# Nanobody variants against a 16S rRNA methyltransferase

The target is a 16S rRNA methyltransferase: MNEHYFSQNPEVEHDFHEIVVELRGRKYIFLTDAGVFSRKRIDRGTELLIKAMQIKLSDKVLDMGCGYGPIGIVAADLALEGQVVMVDINQRAVELAKENLERNCITNARVILSDGFSNVEDKDFDVILMNPPFRAGKKVVYPLIEKSREHLKPGGLLYTVCRTRQGAKSLAKKIEKVFGEVDEVDKGSGYRVYCGIKR

The starting nanobody, numbered sequentially along the chain: EVQLVESGGGLVQPGGSLTLSCAASGFTLSDDTTAWYRQAPGKKRELVAGIRKKGGTRYMDSVKGRFTISRDNAKNSVYLQMNSLRAEDTAVYYCATNYEDPDRFETVWGQGTLVTVSS

In silico complex, binder last:
């Protein structure tokens, strides 16, 4: 049992914290692990992406690099008649995201261990969401942007968020190169949210 | 074959009560989260209440204190006790859960049961 395992070894393996937050008009409860995530509250980039993302009721959504799950979980509430796939390379993140799906009573999402798109077979997503680590670099992030286009339906959207001072202009240019266009759909708290559309 | 079947809907006066039932066949309901949703005419479907695998519950703000979700594992069923009903609670009510086997992942939905709250 994931909850039993976590509670048995908090001092050695985990530094669990609970975040209670309101997002898009709903209250959420997230379990986080400071040993896996460095923050005790929701990341400002994640919060801005959640605010900016446009998710339709029946959308099929991918949350690439889901962490403990806040983006994918809010997307699942918005796409209530659709489905959300959440992926992360980190096993602890996957376990934590699964716990958070249950904590928030989400019935239309699943979490998969995946190195980028390696275990993502679907190519019919309406929306792909990602908040890549700022220190991941172009070698990690740019292939994800390229692959995102391949996994979207025609008309599908890629949303990503980046710190303004940590390569936001370069990221926007990469999205424009891959998708043919890019929109900056929000900014704040030192972050910018970009959207590419697959024509 | 996996199936969810809702029952217990009907016509009720404001302030009245109803109990909805959601019975599962072909799988064990307690293996995942189960939730009640509702859809009023012309509106989007919305979460009403959920019950976790381990029994924890969640409610939308407008029904908290009036509605209670529960599960009976022996009957493989989830219930929604609705008290102090209001006109705005009029909707088709659905139960849903995640279902996964080696070949697929999907949300299983019931057919819905109509609740009409009218004076």

Every structure and binding outcome here is computed, and none is measured.

## Mutant 1: G50I

Binder Gly50, in CDR2, just grazes target Cys105. With the parent sequence (the best design so far) as the baseline, swapping it for isoleucine lowers predicted affinity. The mutant has no reliable placement on the target, perhaps because a branched side chain cannot fit where glycine sits. Gly50 stays.

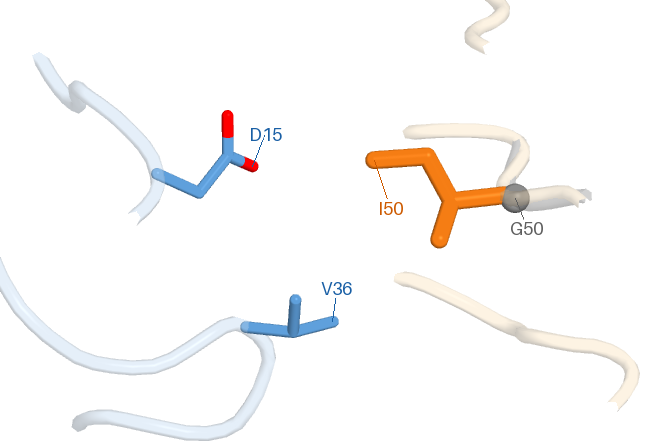
G50I with the old binder overlaid on the new pose, showing the old residue in gray, the new in orange and target Asp15 and Val36 in blue. Here and below, any dashes link polar atoms that lie close in one sampled model; the text follows the consensus of the predictions, so the two can differ.

## Mutant 2: R58E

Arg58, in CDR2, lies against target Asn104 and Cys105 and hydrogen-bonds to the backbone of Lys27 and Asn104, but its positive charge is close to target Arg26. R58E is predicted to bind about as well as the parent sequence.

Glutamate forms a salt bridge with Arg26 and still touches Cys105, while binder Arg52 gains a hydrogen bond to the backbone of target Arg103. These gains may only offset the contacts lost with arginine. The swap is not kept.

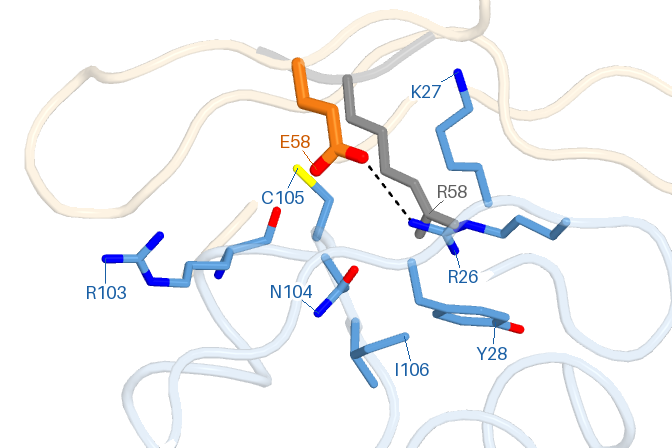
R58E among target residues including Arg26, Lys27, Asn104 and Cys105.

## Mutant 3: E106T

Glu106, in CDR3, only brushes target Gln83. Compared with the parent sequence, the threonine mutant's computed binding is about equivalent. Threonine is just as marginal a neighbor of Gln83, suggesting that this side chain contributes little. Elsewhere, binder Asn98 gains a hydrogen bond to the backbone of target Ile106, and binder Lys53 loses its backbone hydrogen bond to target Glu102. Glu106 remains.

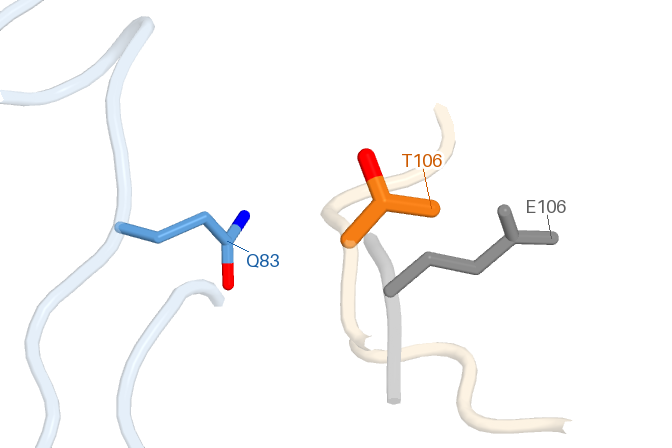
E106T beside target Gln83.

## Mutant 4: R58L

This swap puts leucine in place of binder Arg58, which bonds to the target backbone at Lys27 and Asn104 while sitting near the like charge of Arg26. Given R58L, binding is expected to be greatly improved.

Leucine rests against target Asn104 and Cys105. Nearby, framework Met60 now meets target Arg26, and framework Asp61 forms a salt bridge with target Lys27. Binder Arg52 gains a hydrogen bond to the backbone of target Arg103, though binder Tyr37 loses its bond to target Thr107. Since glutamate also removes the repulsion without helping, the benefit probably comes from having a compact, nonpolar side chain on this patch. R58L joins the parent sequence.

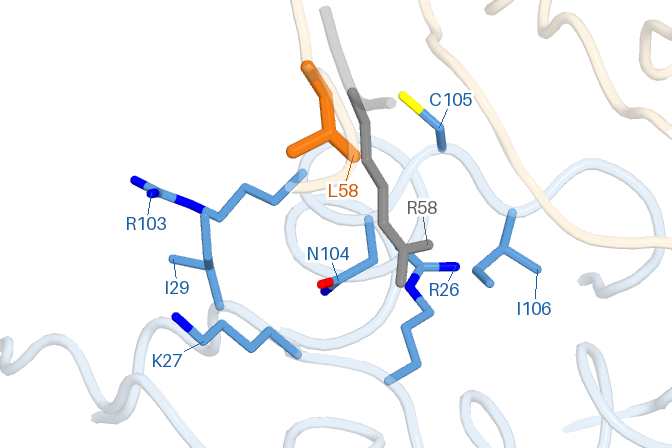
R58L among target residues including Arg26, Lys27, Asn104 and Cys105.

## Mutant 5: N98P

Asn98, early in CDR3, leans on target Thr107. Swapping it for proline sharply raises predicted affinity over the parent sequence.

Proline touches the same residue, so the contacts do not explain the gain. One possibility is that its ring, which restricts backbone rotation, holds CDR3 in a shape suited to the target. N98P is carried forward alongside R58L.

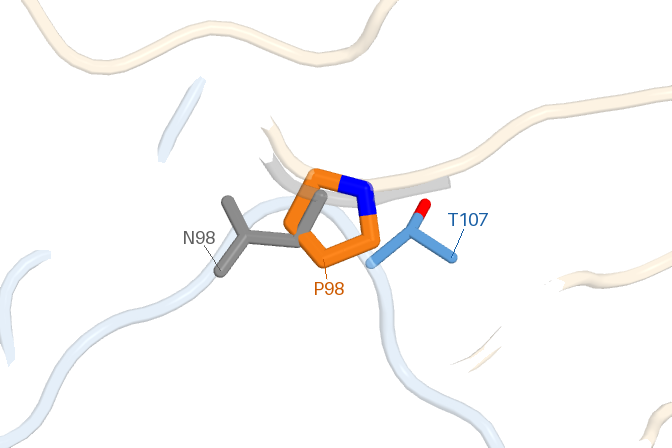
N98P beside target Thr107.

## Mutant 6: F105Y

Phe105, in CDR3, lies across target Gln83, Asn108, Ala109 and Arg110, with a backbone hydrogen bond to Gln83. F105Y, which adds only a hydroxyl, is a weaker predicted binder than the parent sequence.

Tyrosine keeps Ala109 and Arg110 but loses Gln83 and Asn108. The hydroxyl needs both room and a polar partner, and may shift the ring from its seat. Phe105 stays.

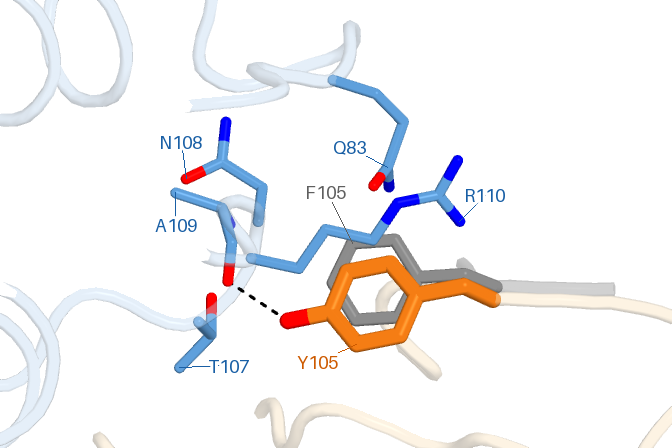
F105Y with target Gln83, Thr107, Asn108, Ala109 and Arg110.

## Mutant 7: L58R

Binder Leu58, resting on target Asn104 and Cys105, changes back to arginine, now with Pro98 present. Against the parent sequence, modelled binding is far worse.

Arginine touches Cys105 and hydrogen-bonds to target Asn104 and the backbone of Lys27 and Arg103. Binder Leu47 also reaches Cys105, but binder Met60 loses target Arg26. The hydrogen bonds apparently cannot repay the cost of partly burying a charge near the target's own positive residues. Leu58 is retained.

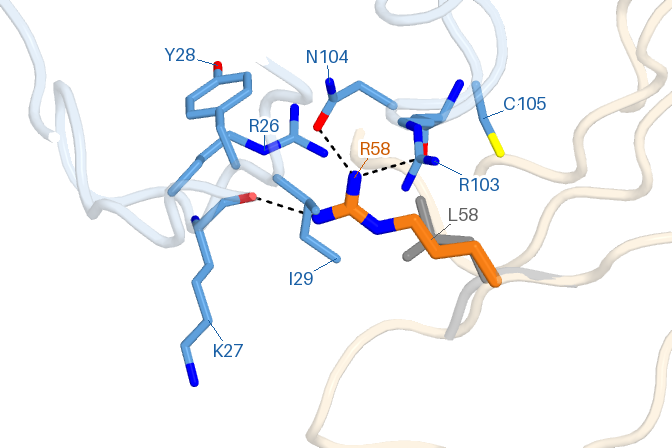
L58R among target residues including Arg26, Lys27, Arg103, Asn104 and Cys105.

## Mutant 8: K53R

Lys53, in CDR2, makes only glancing contact with target Glu102. With arginine in its place, binding is expected to be essentially unaltered. Arg53 forms a salt bridge with Glu102, but such a pair may add little when water already satisfies both charges. The parent sequence keeps lysine.

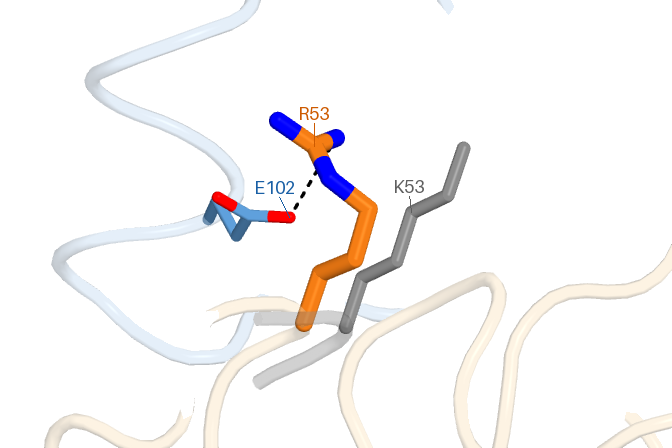
K53R beside target Glu102.

## Mutant 9: G50I

Binder Gly50, still just within reach of target Cys105, becomes isoleucine in the parent sequence carrying Leu58 and Pro98. From this baseline, the swap greatly lowers predicted affinity. Again no dependable pose emerges. A loss in both backgrounds suggests that the position lacks room for a bulky side chain, and glycine stays.

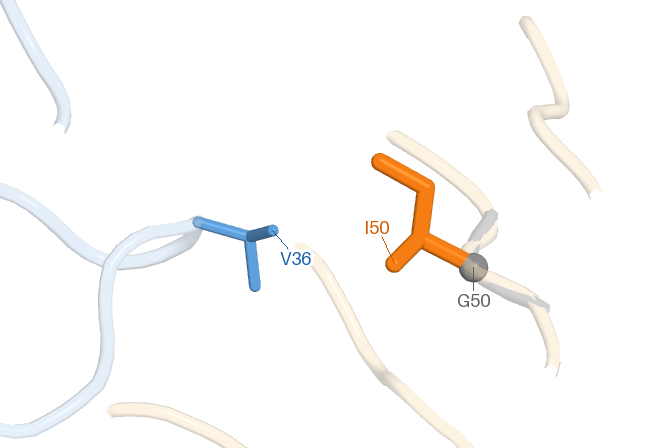
G50I with the old binder overlaid on the new pose, near target Val36.

## Mutant 10: T107D

Both chains have a threonine numbered 107, and the binder's, in CDR3, hydrogen-bonds to the backbone of the target's. Swapping the binder's for aspartate gives a far weaker predicted binder than the parent sequence.

The pose is too uncertain for its contacts to be read. Aspartate cannot donate a side-chain hydrogen bond as threonine can, and its charge may be costly to bury. The swap is dropped.

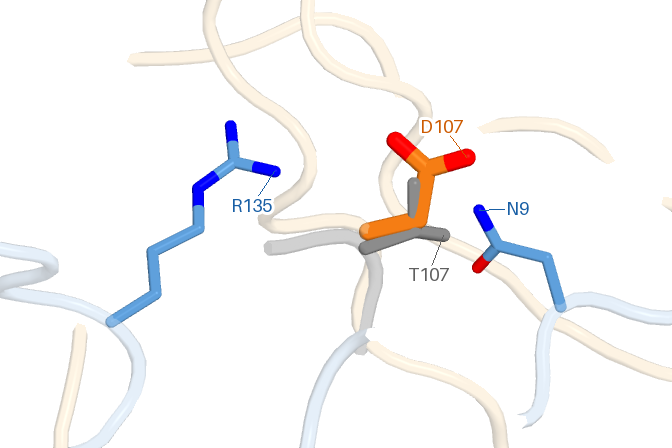
T107D with the old binder overlaid on the new pose, near target Asn9 and Arg135.

## Mutant 11: R52A

Arg52, in CDR2, runs along target Glu102 and Arg103 and hydrogen-bonds to their backbone. The alanine mutant's computed binding is about equivalent to that of the parent sequence.

Alanine scarcely reaches Glu102, while binder Leu47 gains contact with target Cys105. Arginine's bonds may be worth little more than the cost of immobilizing its long side chain. The swap is not adopted.

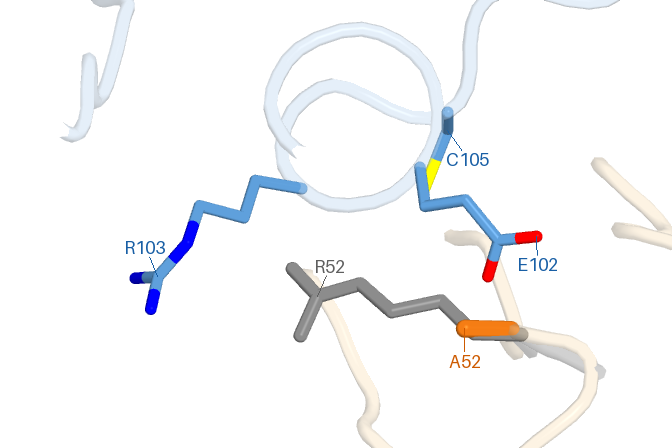
R52A with target Glu102, Arg103 and Cys105.

## Mutant 12: T107N

Asparagine replaces binder Thr107, the hydrogen-bond partner of the target's Thr107 backbone. Given this swap, binding is expected to be diminished.

Asparagine touches target Thr107 and Asn108 and hydrogen-bonds to Thr107 and the backbone of target Leu80. Elsewhere, binder Thr33 meets target Thr107, binder Phe105 meets target Val85, and binder Arg45 forms a salt bridge with target Glu81. These added contacts do not explain the loss, though the larger amide might nudge the nanobody into a less favorable fit. Threonine stays.

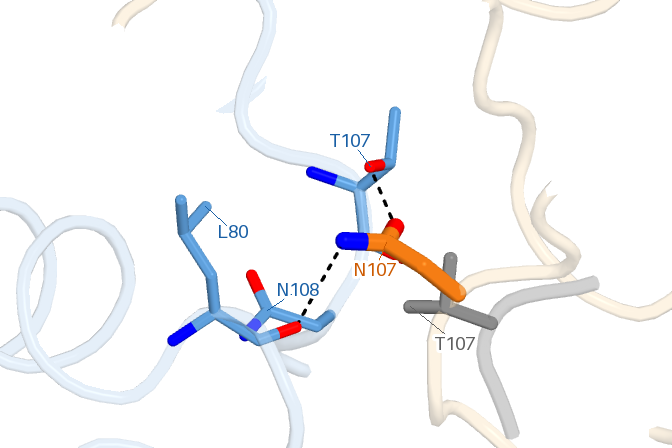
T107N with target Leu80, Thr107 and Asn108.

## Mutant 13: T97I

Thr97, at the base of CDR3, lightly touches target Thr107. Relative to the parent sequence, T97I steeply lowers predicted affinity. With no trustworthy pose, there are no contacts to explain why. The extra bulk or the missing hydroxyl may disturb the footing of the loop. Thr97 is retained.

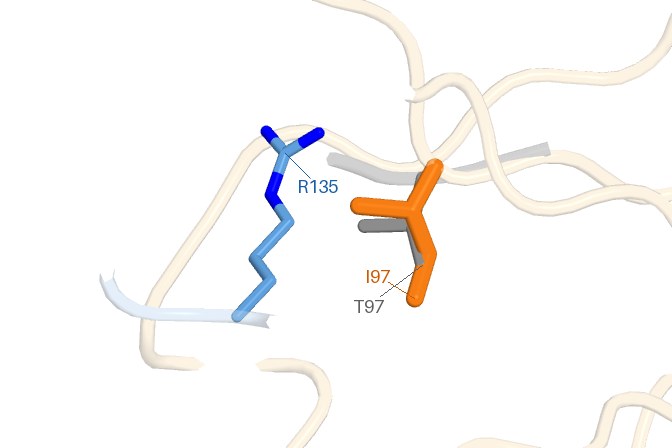
T97I with the old binder overlaid on the new pose, near target Arg135.

## Mutant 14: T33V

Thr33, in CDR1, sits against target Cys105. As a variant of the parent sequence, T33V is a stronger predicted binder.

Valine keeps Cys105 and also contacts target Glu102. It has nearly threonine's shape, with a methyl in place of the hydroxyl, so it probably fits the same space while better suiting the fairly nonpolar cysteine. T33V joins R58L and N98P in the parent sequence.

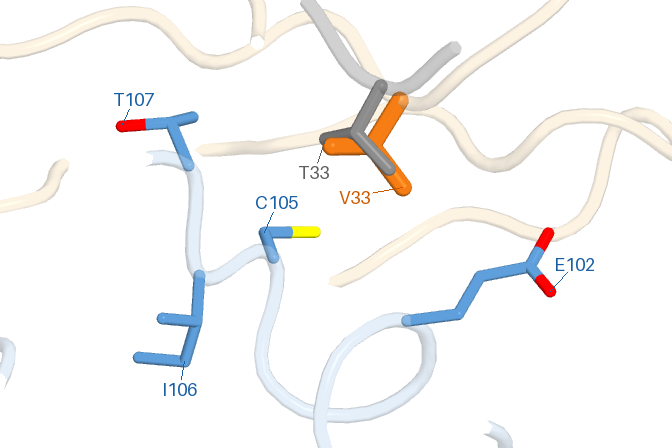
T33V with target Glu102, Cys105, Ile106 and Thr107.

## Mutant 15: V33P

Binder Val33, in contact with target Glu102 and Cys105, becomes proline. Modelled binding is worse than that of the parent sequence. Proline only skims target Glu102, Cys105, Ile106 and Thr107. Its ring likely fills the space less well than valine's branches, and may also strain CDR1. Val33 stays.

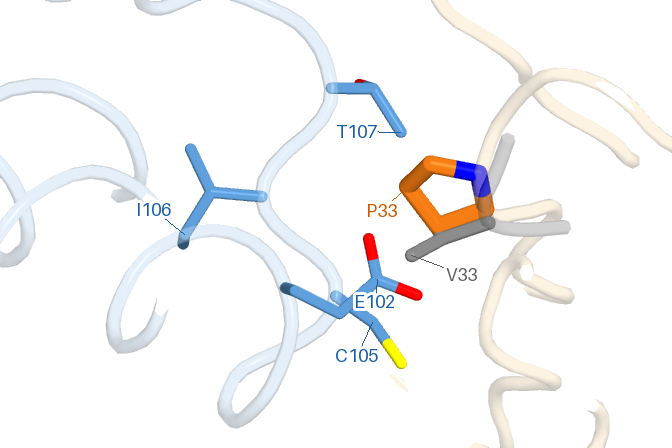
V33P with target Glu102, Cys105, Ile106 and Thr107.

## Mutant 16: T107S

Binder Thr107 now nestles against target Thr107, hydrogen-bonding to its backbone and side chain. With serine instead, binding is expected to be about the same.

Serine loses the backbone bond but keeps the other, and touches target Thr107 and Asn108. Taken with the aspartate and asparagine mutants, this suggests that the position suits a small side chain bearing a hydroxyl. The parent sequence keeps threonine.

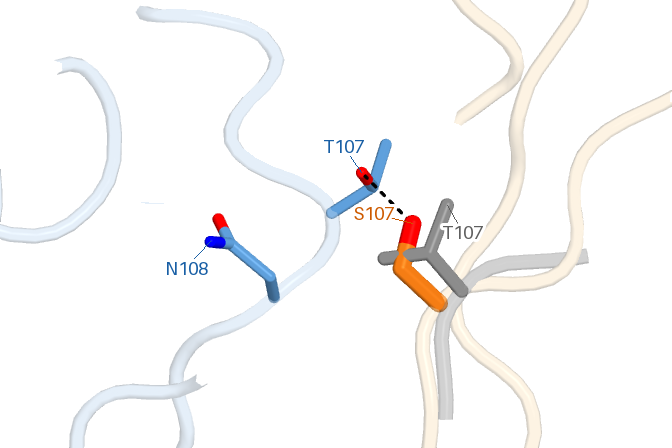
T107S with target Thr107 and Asn108.

## Mutant 17: R52N

Binder Arg52, still bonded to the backbone of target Glu102 and Arg103, becomes asparagine. The swap keeps predicted affinity near the baseline of the parent sequence.

Asparagine touches Glu102 without those bonds. Binder Val33 loses its contact with Glu102, binder Lys53 loses its backbone hydrogen bond to it, and binder Asp32 brings a like charge close. The contacts would suggest a loss, yet as with alanine, arginine appears dispensable. The swap is not kept.

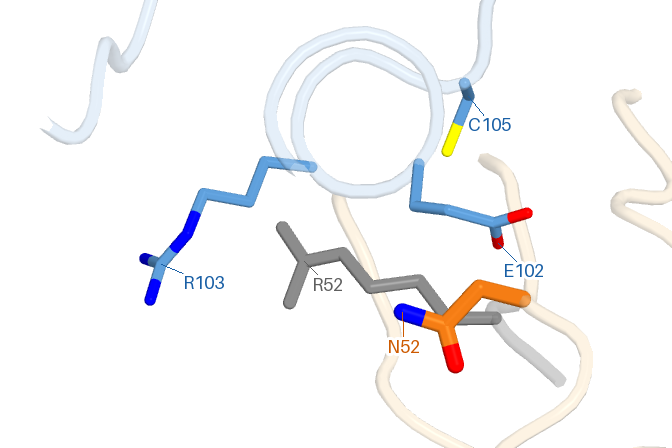
R52N with target Glu102, Arg103 and Cys105.

## Mutant 18: E100R

Glu100, in CDR3, forms a salt bridge with target Arg110, and E100R reverses its charge. Computed binding is about equivalent to that of the parent sequence. Arginine only grazes target Ala109 and Arg110, so this is probably an exposed edge where water screens either charge. Glu100 remains.

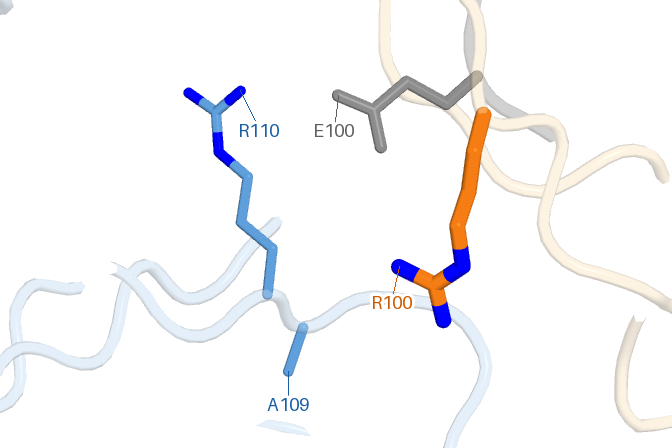
E100R with target Ala109 and Arg110.

## The design with T33V, R58L and N98P

The best design of the series carries T33V, R58L and N98P. It is predicted to bind far better than the starting nanobody, and its interface is modelled with confidence.

Its sequence is: EVQLVESGGGLVQPGGSLTLSCAASGFTLSDDVTAWYRQAPGKKRELVAGIRKKGGTLYMDSVKGRFTISRDNAKNSVYLQMNSLRAEDTAVYYCATPYEDPDRFETVWGQGTLVTVSS

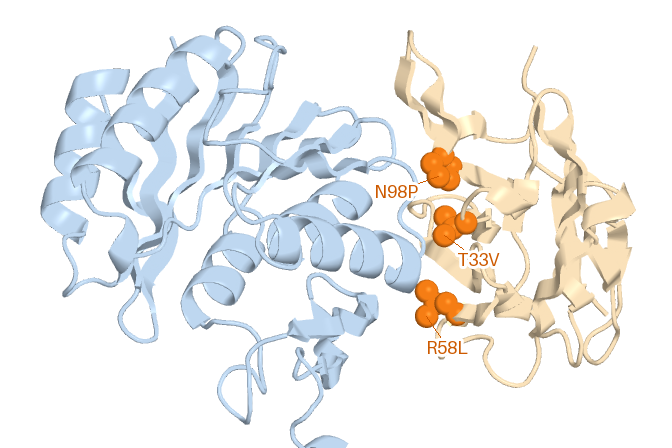
The whole final complex, with the target in pale blue, the binder in pale orange and the side chains from T33V, R58L and N98P as orange spheres.

## What this target wants from a binder

The predictions favor compact nonpolar side chains around target Cys105: leucine at binder position 58, where either charged residue does much worse, and valine at 33, ahead of threonine or proline. Against target Thr107, they favor proline at binder position 98 and a small hydroxyl-bearing residue, threonine or serine, at 107. At binder position 105, phenylalanine suits the surface around target Ala109 and Arg110.

Framework Tyr37, Arg45 and Trp109 gather around target Leu80, while framework Met60 and Asp61 meet target Arg26 and Lys27, though no mutant tests these positions directly. Binder positions 52, 53, 100 and 106 tolerate the swaps tried, even when salt bridges or hydrogen bonds come and go.

The predictions disfavor isoleucine at binder positions 50 and 97, aspartate or asparagine at 107, and tyrosine at 105. Overall, they reward a close, uncharged fit against the target loop from Cys105 to Asn108 more than added polar contacts.